Side-chain replacements in a nanobody directed at a bacterial YCII-related domain-containing protein

The starting design is a 117-residue nanobody (VHH) modelled against a bacterial YCII-related domain-containing protein, with CDR2 along a helical face and CDR3 reaching the β-strands. All structures and outcomes here are computed, and no binding has been measured. Numbering is sequential along each chain and follows no antibody scheme.

Target: MRVMVLVKATTESEAESAPPEWTAEMMQAMGRFNDDLREAGILLAAEGLQPSRHGKRVAFDGADRTVIDGPFAQTSELVAGYWLWEVRDMDEAVAWVKRCPNPMPVPSEIEIRPLYERRASD

Starting nanobody: EVQLVESGGGLVQPGGSLRLSCVGSGRIFSNYPMGWYRQAPGQEPEFLARILSDGSTKYADSVKGRFTISRDLAKSTVYLQMDYLKPEDTAVYYCNAEYGFPLASAWGQGTQVTVSS

Computed backbone of the complex, before any changes:
């Protein structure tokens, strides 16, 4: 099954305020984790996202299309980055995420969301 | 912003050697996992080697024992030493840096390696 693995934003990721030395240590640990994912054949895709101040939303209301510039409210609902994984089940996905280094210099969350499957197979 | 420039490609005979270089610019280079990939025409990109900031390395089985990745932190440069080259090593070789979380990659423009008699 495929899962989207969403790194939830924090005040620090939105402000880009993580200390440089902490960032270096996190990047090394993340590199090892991503190599483990590749070696296991799990990693399908991954991207980091810029802070929401660089983003736009397009609001849909009837025929209206309104452009809303970032930054956006509700920081913990924003996404700072993502992976796409191929896993057996949600228990495997959770087990892998537990091995992930914290991507933030503060307590944070990673959200795991299954993709819709087009057929009753796999 | 991270920018990468590969060099050292060229024409070499089978059994020969080449050393590829990848020079980084922008932020502190020592903090990024660095890697080498190659792509032959009509094929998907192939992972070759990676070096982490602590100097630990990983190699694809296809090149283990023939290729060596190394880093010179003072010169912001990553090297790929390629020995005992074979015609099947002919490809464009790309340098890669993983500089964002969970993953953001920078890629060079590539350098051509041709192994031919």
């Amino acid at each position: 099954m495929r899962v989207m693995v969403l790194v939830k934003a924090t005040t620090e990721s939105e402000a880009e305020s993580a200390p440089p030395e902490w960032t270096a240590e996190m990047m090394q640990a993340m590199g090892r984790f991503n190599d483990d994912l590749r070696e296991a054949g799990i990693l399908l895709a991954a991207e980091g996202l810029q802070p929401s101040r660089h983003g736009k939303r397009v609001a849909f209301d009837g025929a209206d299309r309104t452009v809303i510039d970032g930054p956006f409210a509700q920081t913990s609902e924003l996404v700072a980055g993502y992976w796409l994984w191929e896993v057996r089940d949600m228990d495997e996905a959770v087990a892998w995420v537990k091995r992930c280094p914290n991507p933030m210099p503060v307590p944070s969350e990673i959200e795991i969301r299954p993709l819709y499957e087009r057929r009753a197979s796999d | 912003e991270v920018q990468l420039v590969e060099s050292g490609g060229g024409l070499v005979q089978p059994g020969g050697s080449l050393r590829l270089s990848c020079v980084g610019s922008g932020r502190i280079f020592s903090n990024y996992p660095m890697g080498w990939y190659r792509q032959a025409p009509g094929q998907e990109p192939e992972f070759l080697a990676r070096i982490l900031s602590d100097g630990s390395t990983k190699y694809a089985d296809s090149v283990k024992g023939r290729f060596t990745i190394s880093r010179d932190l003072a010169k912001s440069t990553v090297y790929l030493q390629m020995d005992y080259l074979k015609p099947e090593d002919t490809a464009v070789y790309y340098c890669n840096a993983e500089y964002g979380f969970p993953l953001a990659s920078a890629w060079g423009q590539g350098t051509q390696v041709t192994v031919s008699s």

In CDR1, N31 rests against target A24. In CDR2, S53 and D54 hydrogen-bond to target Q28, while L52, D54 and S56 gather around target R32. Binder R50, K58 and E98 form salt bridges with target D35, E39 and R38, respectively. In CDR3, F101 lies among target V7, M26, A80, P103 and M104, P102 meets target V7 and G81 to W83, and L103 pairs its backbone with target G48. Each variant is compared with the parent sequence, the best design up to that point.

(1) N31->F with E98->H comes out behind in the prediction. In the parent sequence, binder N31 touches target A24 and E98 pairs with target R38. Histidine lacks the negative charge for that bridge, and phenylalanine adds bulk against a helix. Either could matter, but the variant has no reliable placement from which to judge.

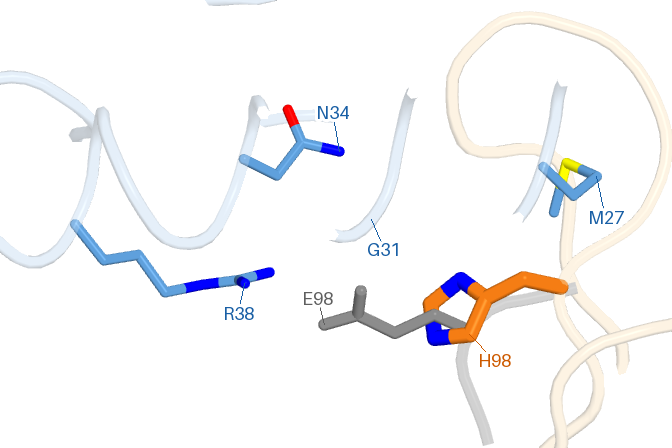
E98->H near target M27, G31, N34 and R38, with the old side chain gray, the new one orange and target residues blue, as in all close-ups. In every panel, a dashed line is a polar contact in that particular model; the text goes by what most predictions agree on, which may be fewer bonds.

(2) The predicted effect of N31->G with R50->G is negative. The glycines remove the side chains that meet target A24 and D35, and the binding mode becomes uncertain. Binder R50 lies near the like charge of target R38, but any relief from removing it seems to be outweighed.

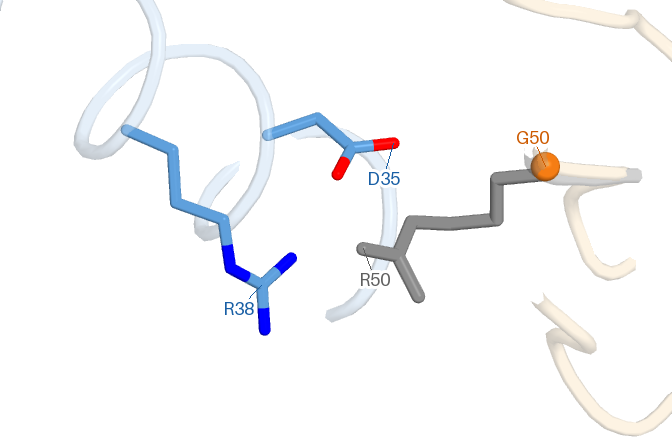
R50->G beside target D35 and R38, with the variant superimposed on the parent's pose.

(3) S53->T with L103->I is predicted to be tolerated, with about the same result as the parent sequence, which is retained. Threonine preserves a hydroxyl and the hydrogen bond to target Q28. Isoleucine keeps the contact with target A46 and the backbone bond to G48, and also reaches N34. Binder L52 gains target G31 while P102 loses target V7, consistent with an even exchange.

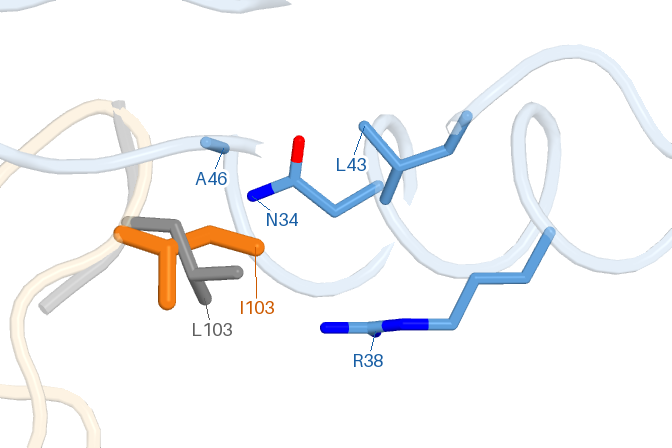
L103->I among target N34, R38, L43 and A46.

(4) Combining P33->G and E98->H is predicted to be harmful, and leaves no dependable model of the complex. Binder P33 only grazes target M27 and G31, but glycine may loosen CDR1. Histidine again removes the acidic partner of target R38.

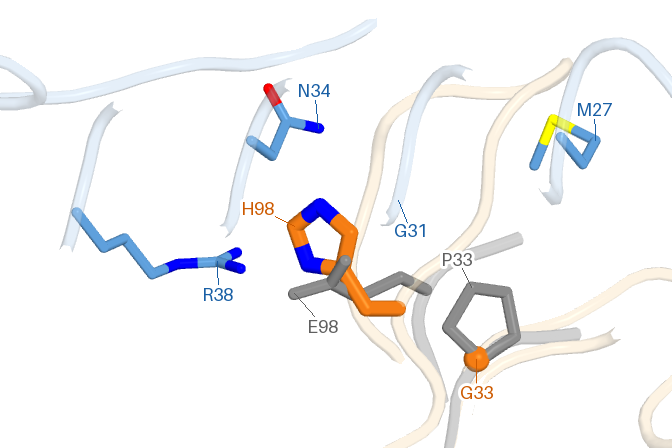
P33->G and E98->H near target M27, G31, N34 and R38, overlaid on the parent's pose.

(5) Y99->G with L103->Y is predicted to destabilize the complex. Binder Y99 has little contact with target M27, though it may support the shape of CDR3. A tyrosine ring could crowd target A46 and strain the backbone bond to G48. Both ideas are inferences, since the variant's position is unresolved.

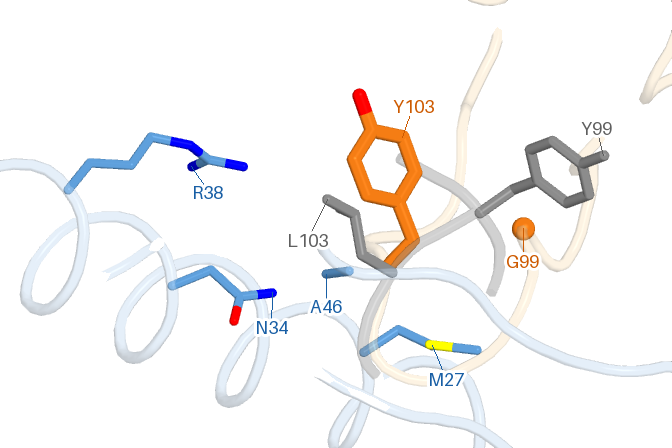
Y99->G and L103->Y with target M27, N34, R38 and A46.

(6) With R50->K and E98->Y, the variant falls behind in the prediction and docks in no well-defined way. Lysine keeps a positive charge for target D35, with shorter reach and fewer hydrogen-bond donors than arginine. Tyrosine cannot form the salt bridge to target R38, so the result need not reflect on lysine.

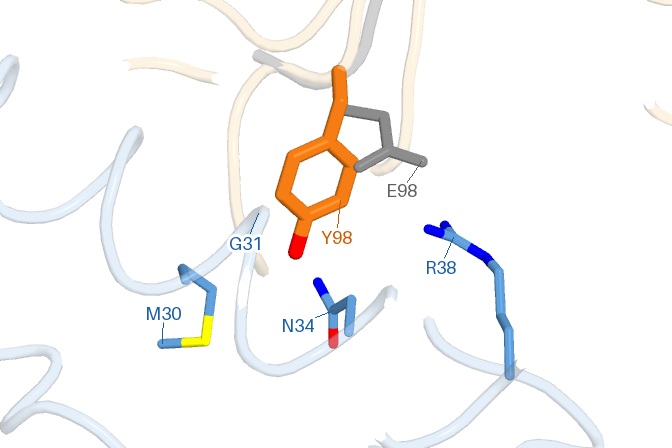
E98->Y near target M30, G31, N34 and R38, placed in the parent's pose.

(7) N31->R with L52->M is predicted to be damaging. The original side chains lie against target A24 and R32, respectively. Both replacements are longer and more flexible, which may make close packing costlier, but without a trustworthy pose the contacts offer no explanation.

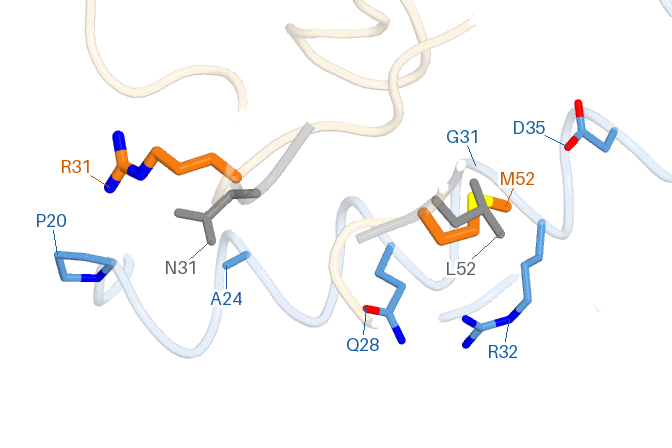
N31->R and L52->M with target P20, A24, Q28, G31, R32 and D35.

(8) For P102->F with L103->T, the predicted effect is negative, and the placement is uncertain. Binder P102 fits against target V7, G81, Y82 and W83, and its backbone hydrogen-bonds to target N34. Phenylalanine is bulkier and gives up proline's backbone constraint, while threonine offers target A46 less nonpolar surface than leucine does. Either may unseat the CDR3 tip.

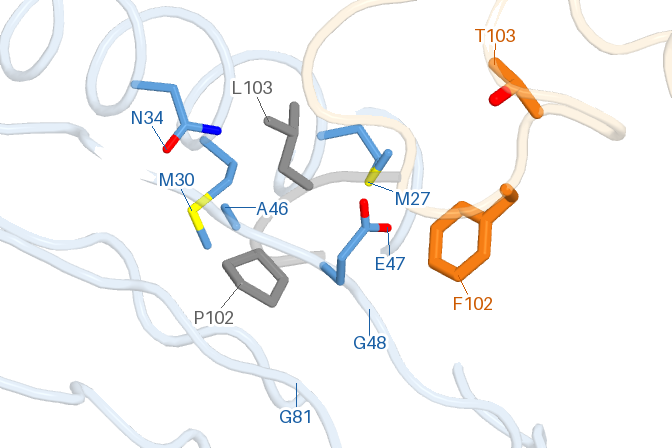
P102->F and L103->T near target N34, A46, E47, G48 and G81, superimposed on the parent's pose.

(9) R50->E with G100->W comes out behind in the prediction, with no convincing binding mode. Glutamate could attract target R38, but it puts a negative charge where the bridge to target D35 was. Binder G100 only brushes target M27, and the loop may have no room there for tryptophan.

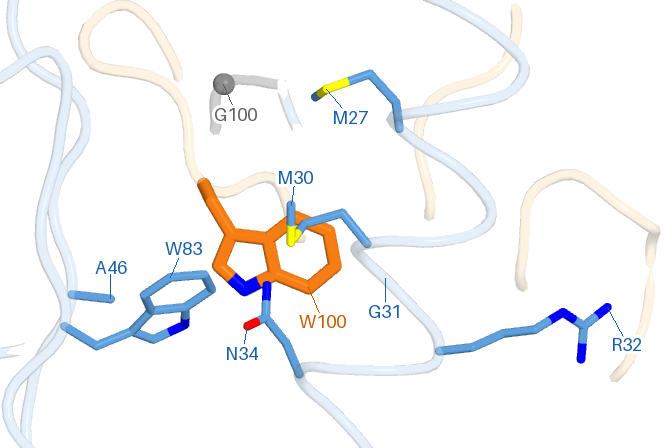
G100->W near target M27, M30, N34, A46 and W83, overlaid on the parent's pose.

(10) The pair L52->Y and G100->P is predicted to be harmful. Tyrosine enlarges the side chain lying on target R32, and proline restricts the backbone just before binder F101. No firm pose emerges, but this result and the previous one would fit a need for glycine's small size or flexibility at position 100.

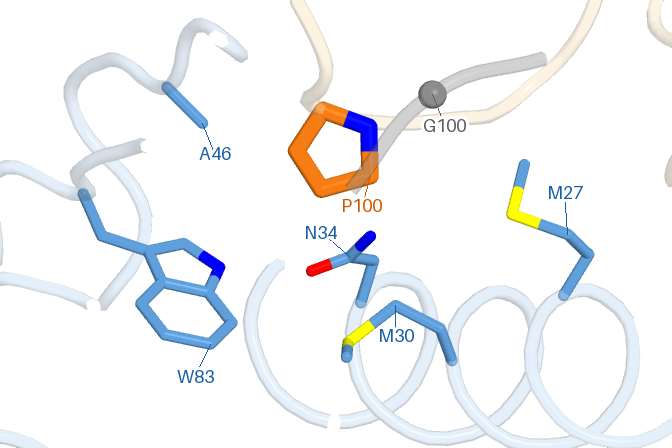
G100->P near target M27, M30, N34, A46 and W83, placed in the parent's pose.

(11) N31->L with S53->P comes out far ahead in the prediction and becomes the parent sequence. Leucine keeps the contact with target A24 and extends to P20, both nonpolar partners. Proline trades serine's hydrogen bond to target Q28 for packing against it. Binder P33 also settles onto target M27, and D54 gains a backbone hydrogen bond to Q28. Better nonpolar fit and a stiffer CDR2 are plausible causes, although the two contributions cannot be separated.

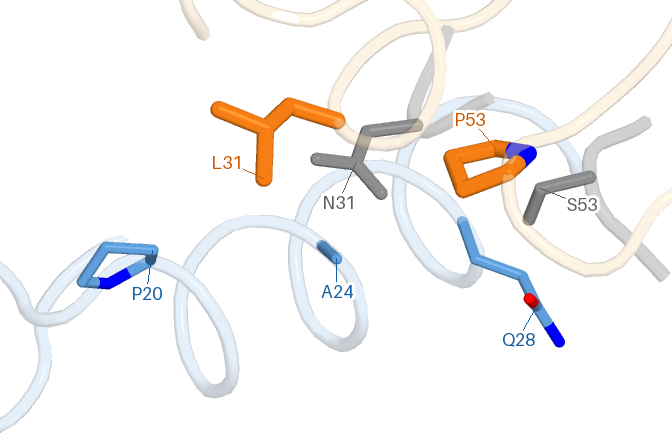
N31->L and S53->P against target P20, A24 and Q28.

(12) Y32->F with the reversion P53->S is predicted to destabilize the complex. Binder Y32 rests on target M27, whereas phenylalanine, lacking the hydroxyl, holds no lasting contact. Serine hydrogen-bonds to target Q28 and the backbone of A24, but binder L31 loses target P20. The added hydrogen bonds apparently do not make up for the lost packing.

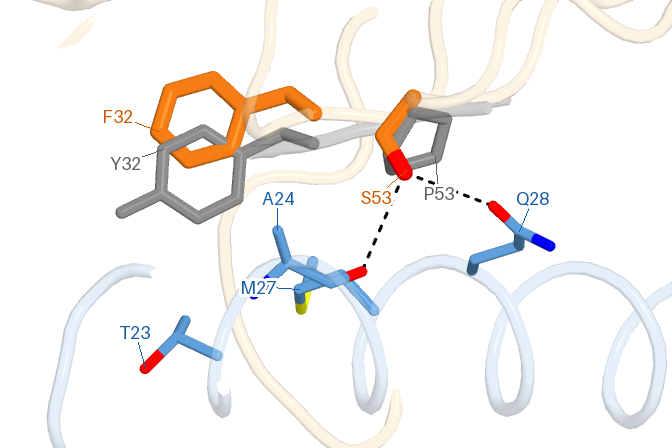
Y32->F and P53->S with target T23, A24, M27 and Q28.

(13) The predicted effect of K58->H with E98->D is strongly negative, and the nanobody can no longer be placed reliably. Histidine, mostly uncharged, is a poor substitute in the salt bridge to target E39. Aspartate keeps the charge but is one carbon shorter than glutamate and may fall short of target R38. Both bridges could thus weaken at once.

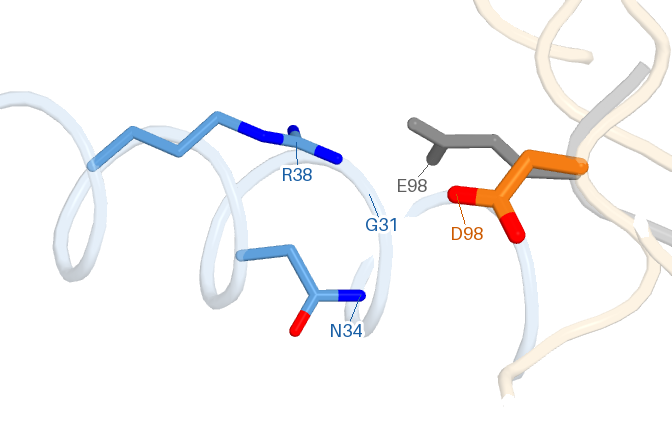
E98->D near target G31, N34 and R38, superimposed on the parent's pose.

(14) P53->H with L103->Y is predicted to be highly damaging, again without a settled pose. Histidine replaces the compact ring lying on target Q28. In this parent sequence, binder L103 touches target N34 and A46 and makes backbone bonds to E47 and G48. As in variant 5, tyrosine may be too large for that site, though it is never tested alone.

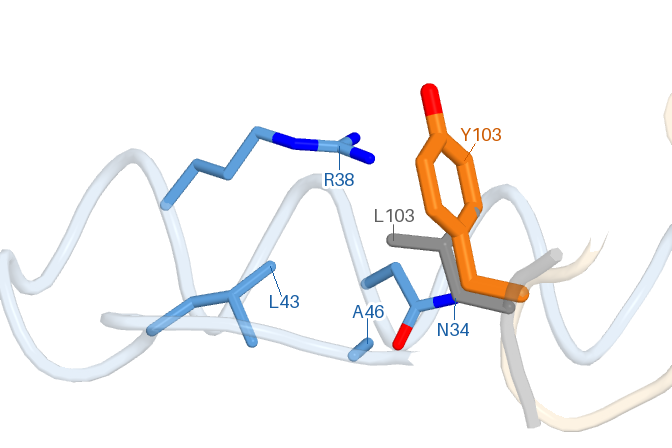
L103->Y among target N34, R38, L43 and A46.

(15) D54->Q with S56->G is predicted to be advantageous, and both replacements are carried forward. Position 54 gives up its salt bridge to target R32 and its side-chain hydrogen bond to Q28, and glycine drops serine's hydrogen bond to R32. Instead, glutamine lies along target A24, E25 and Q28, keeping the backbone bond to Q28. Binder G55 adds another backbone bond to Q28, L52 reaches target G31, and P53 reaches target M27. A closer fit of CDR2 to the helix seems to outweigh the lost polar contacts.

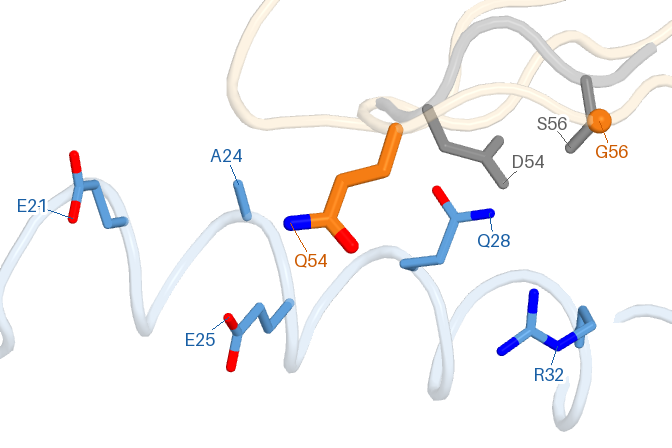
D54->Q and S56->G with target E21, A24, E25, Q28 and R32.

(16) F29->L with L103->I is predicted to be helpful and gives the next parent sequence. Neither side chain at binder position 29 has a persistent target contact. Isoleucine keeps target N34, A46 and the backbone bond to G48 but loses the bond to E47, and binder P102 loses target V7. These contacts do not explain the gain. Because L103->I was part of a neutral pair in variant 3, an indirect effect of L29 on CDR1 is possible but unproven.

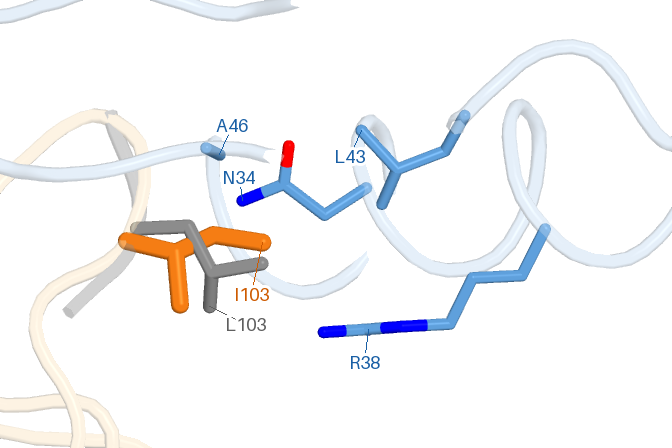
L103->I with target N34, R38, L43 and A46.

(17) R27->V with R50->Q comes out far behind in the prediction, so the parent sequence stands. Binder R27 only skims target P20, whereas R50 lies against target D35 and forms a salt bridge with it. Neither new side chain keeps a stable contact. Binder L52 also loses target G31, and P53 loses target M27 and Q28, suggesting that the bridge helps hold CDR2 on the helix, although R27->V may contribute.

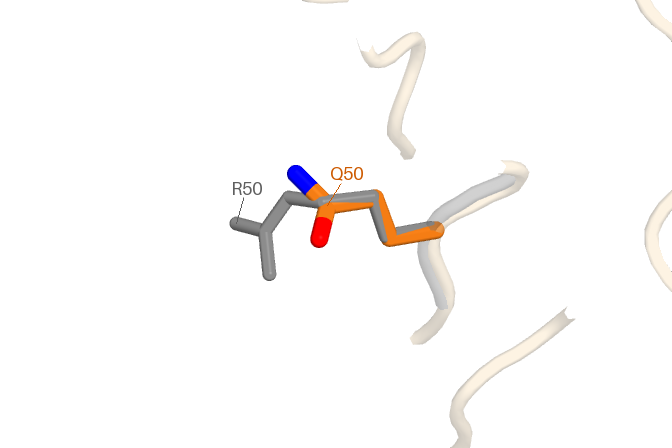
R50->Q, with the parent nanobody superimposed on the variant's pose and no target residue near enough to draw.

The best design overall is variant 16, which carries F29->L, N31->L, S53->P, D54->Q, S56->G and L103->I. It comes out far ahead of the starting design in the prediction, with a confidently modelled interface.

Final nanobody: EVQLVESGGGLVQPGGSLRLSCVGSGRILSLYPMGWYRQAPGQEPEFLARILPQGGTKYADSVKGRFTISRDLAKSTVYLQMDYLKPEDTAVYYCNAEYGFPIASAWGQGTQVTVSS

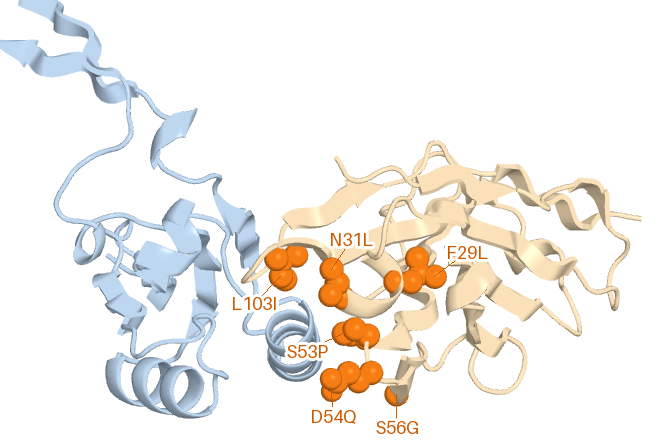
The final complex, with the target pale blue, the nanobody pale orange and side chains that differ from the start as orange spheres.

The predictions favor three features against this target, although every replacement was tested as part of a pair. The first is close, largely nonpolar packing on the helical surface from target P20 to G31. Binder L31 covers P20, Y32 and P33 meet M27, and L52 and P53 lie on Q28. Q54 and G55 add backbone hydrogen bonds to Q28, while polar contacts with target R32 appear dispensable.

The second is a set of long, complementary charged side chains: binder R50 for target D35, K58 for target E39 and E98 for target R38. Every variant that alters one of them falls behind in the prediction, even when the charge is kept.

The third is a hydrophobic CDR3 tip against the strands. Binder F101, which is never varied, occupies the site formed by target V7, M26, A80, P103 and M104. P102 lies on target G81 to W83, and leucine or isoleucine at binder position 103 covers target A46 while pairing its backbone with G48. The predictions argue against shortening or neutralizing the charged side chains, replacing binder G100 with a bulky or rigid residue, and placing aromatic rings at binder positions 102 and 103.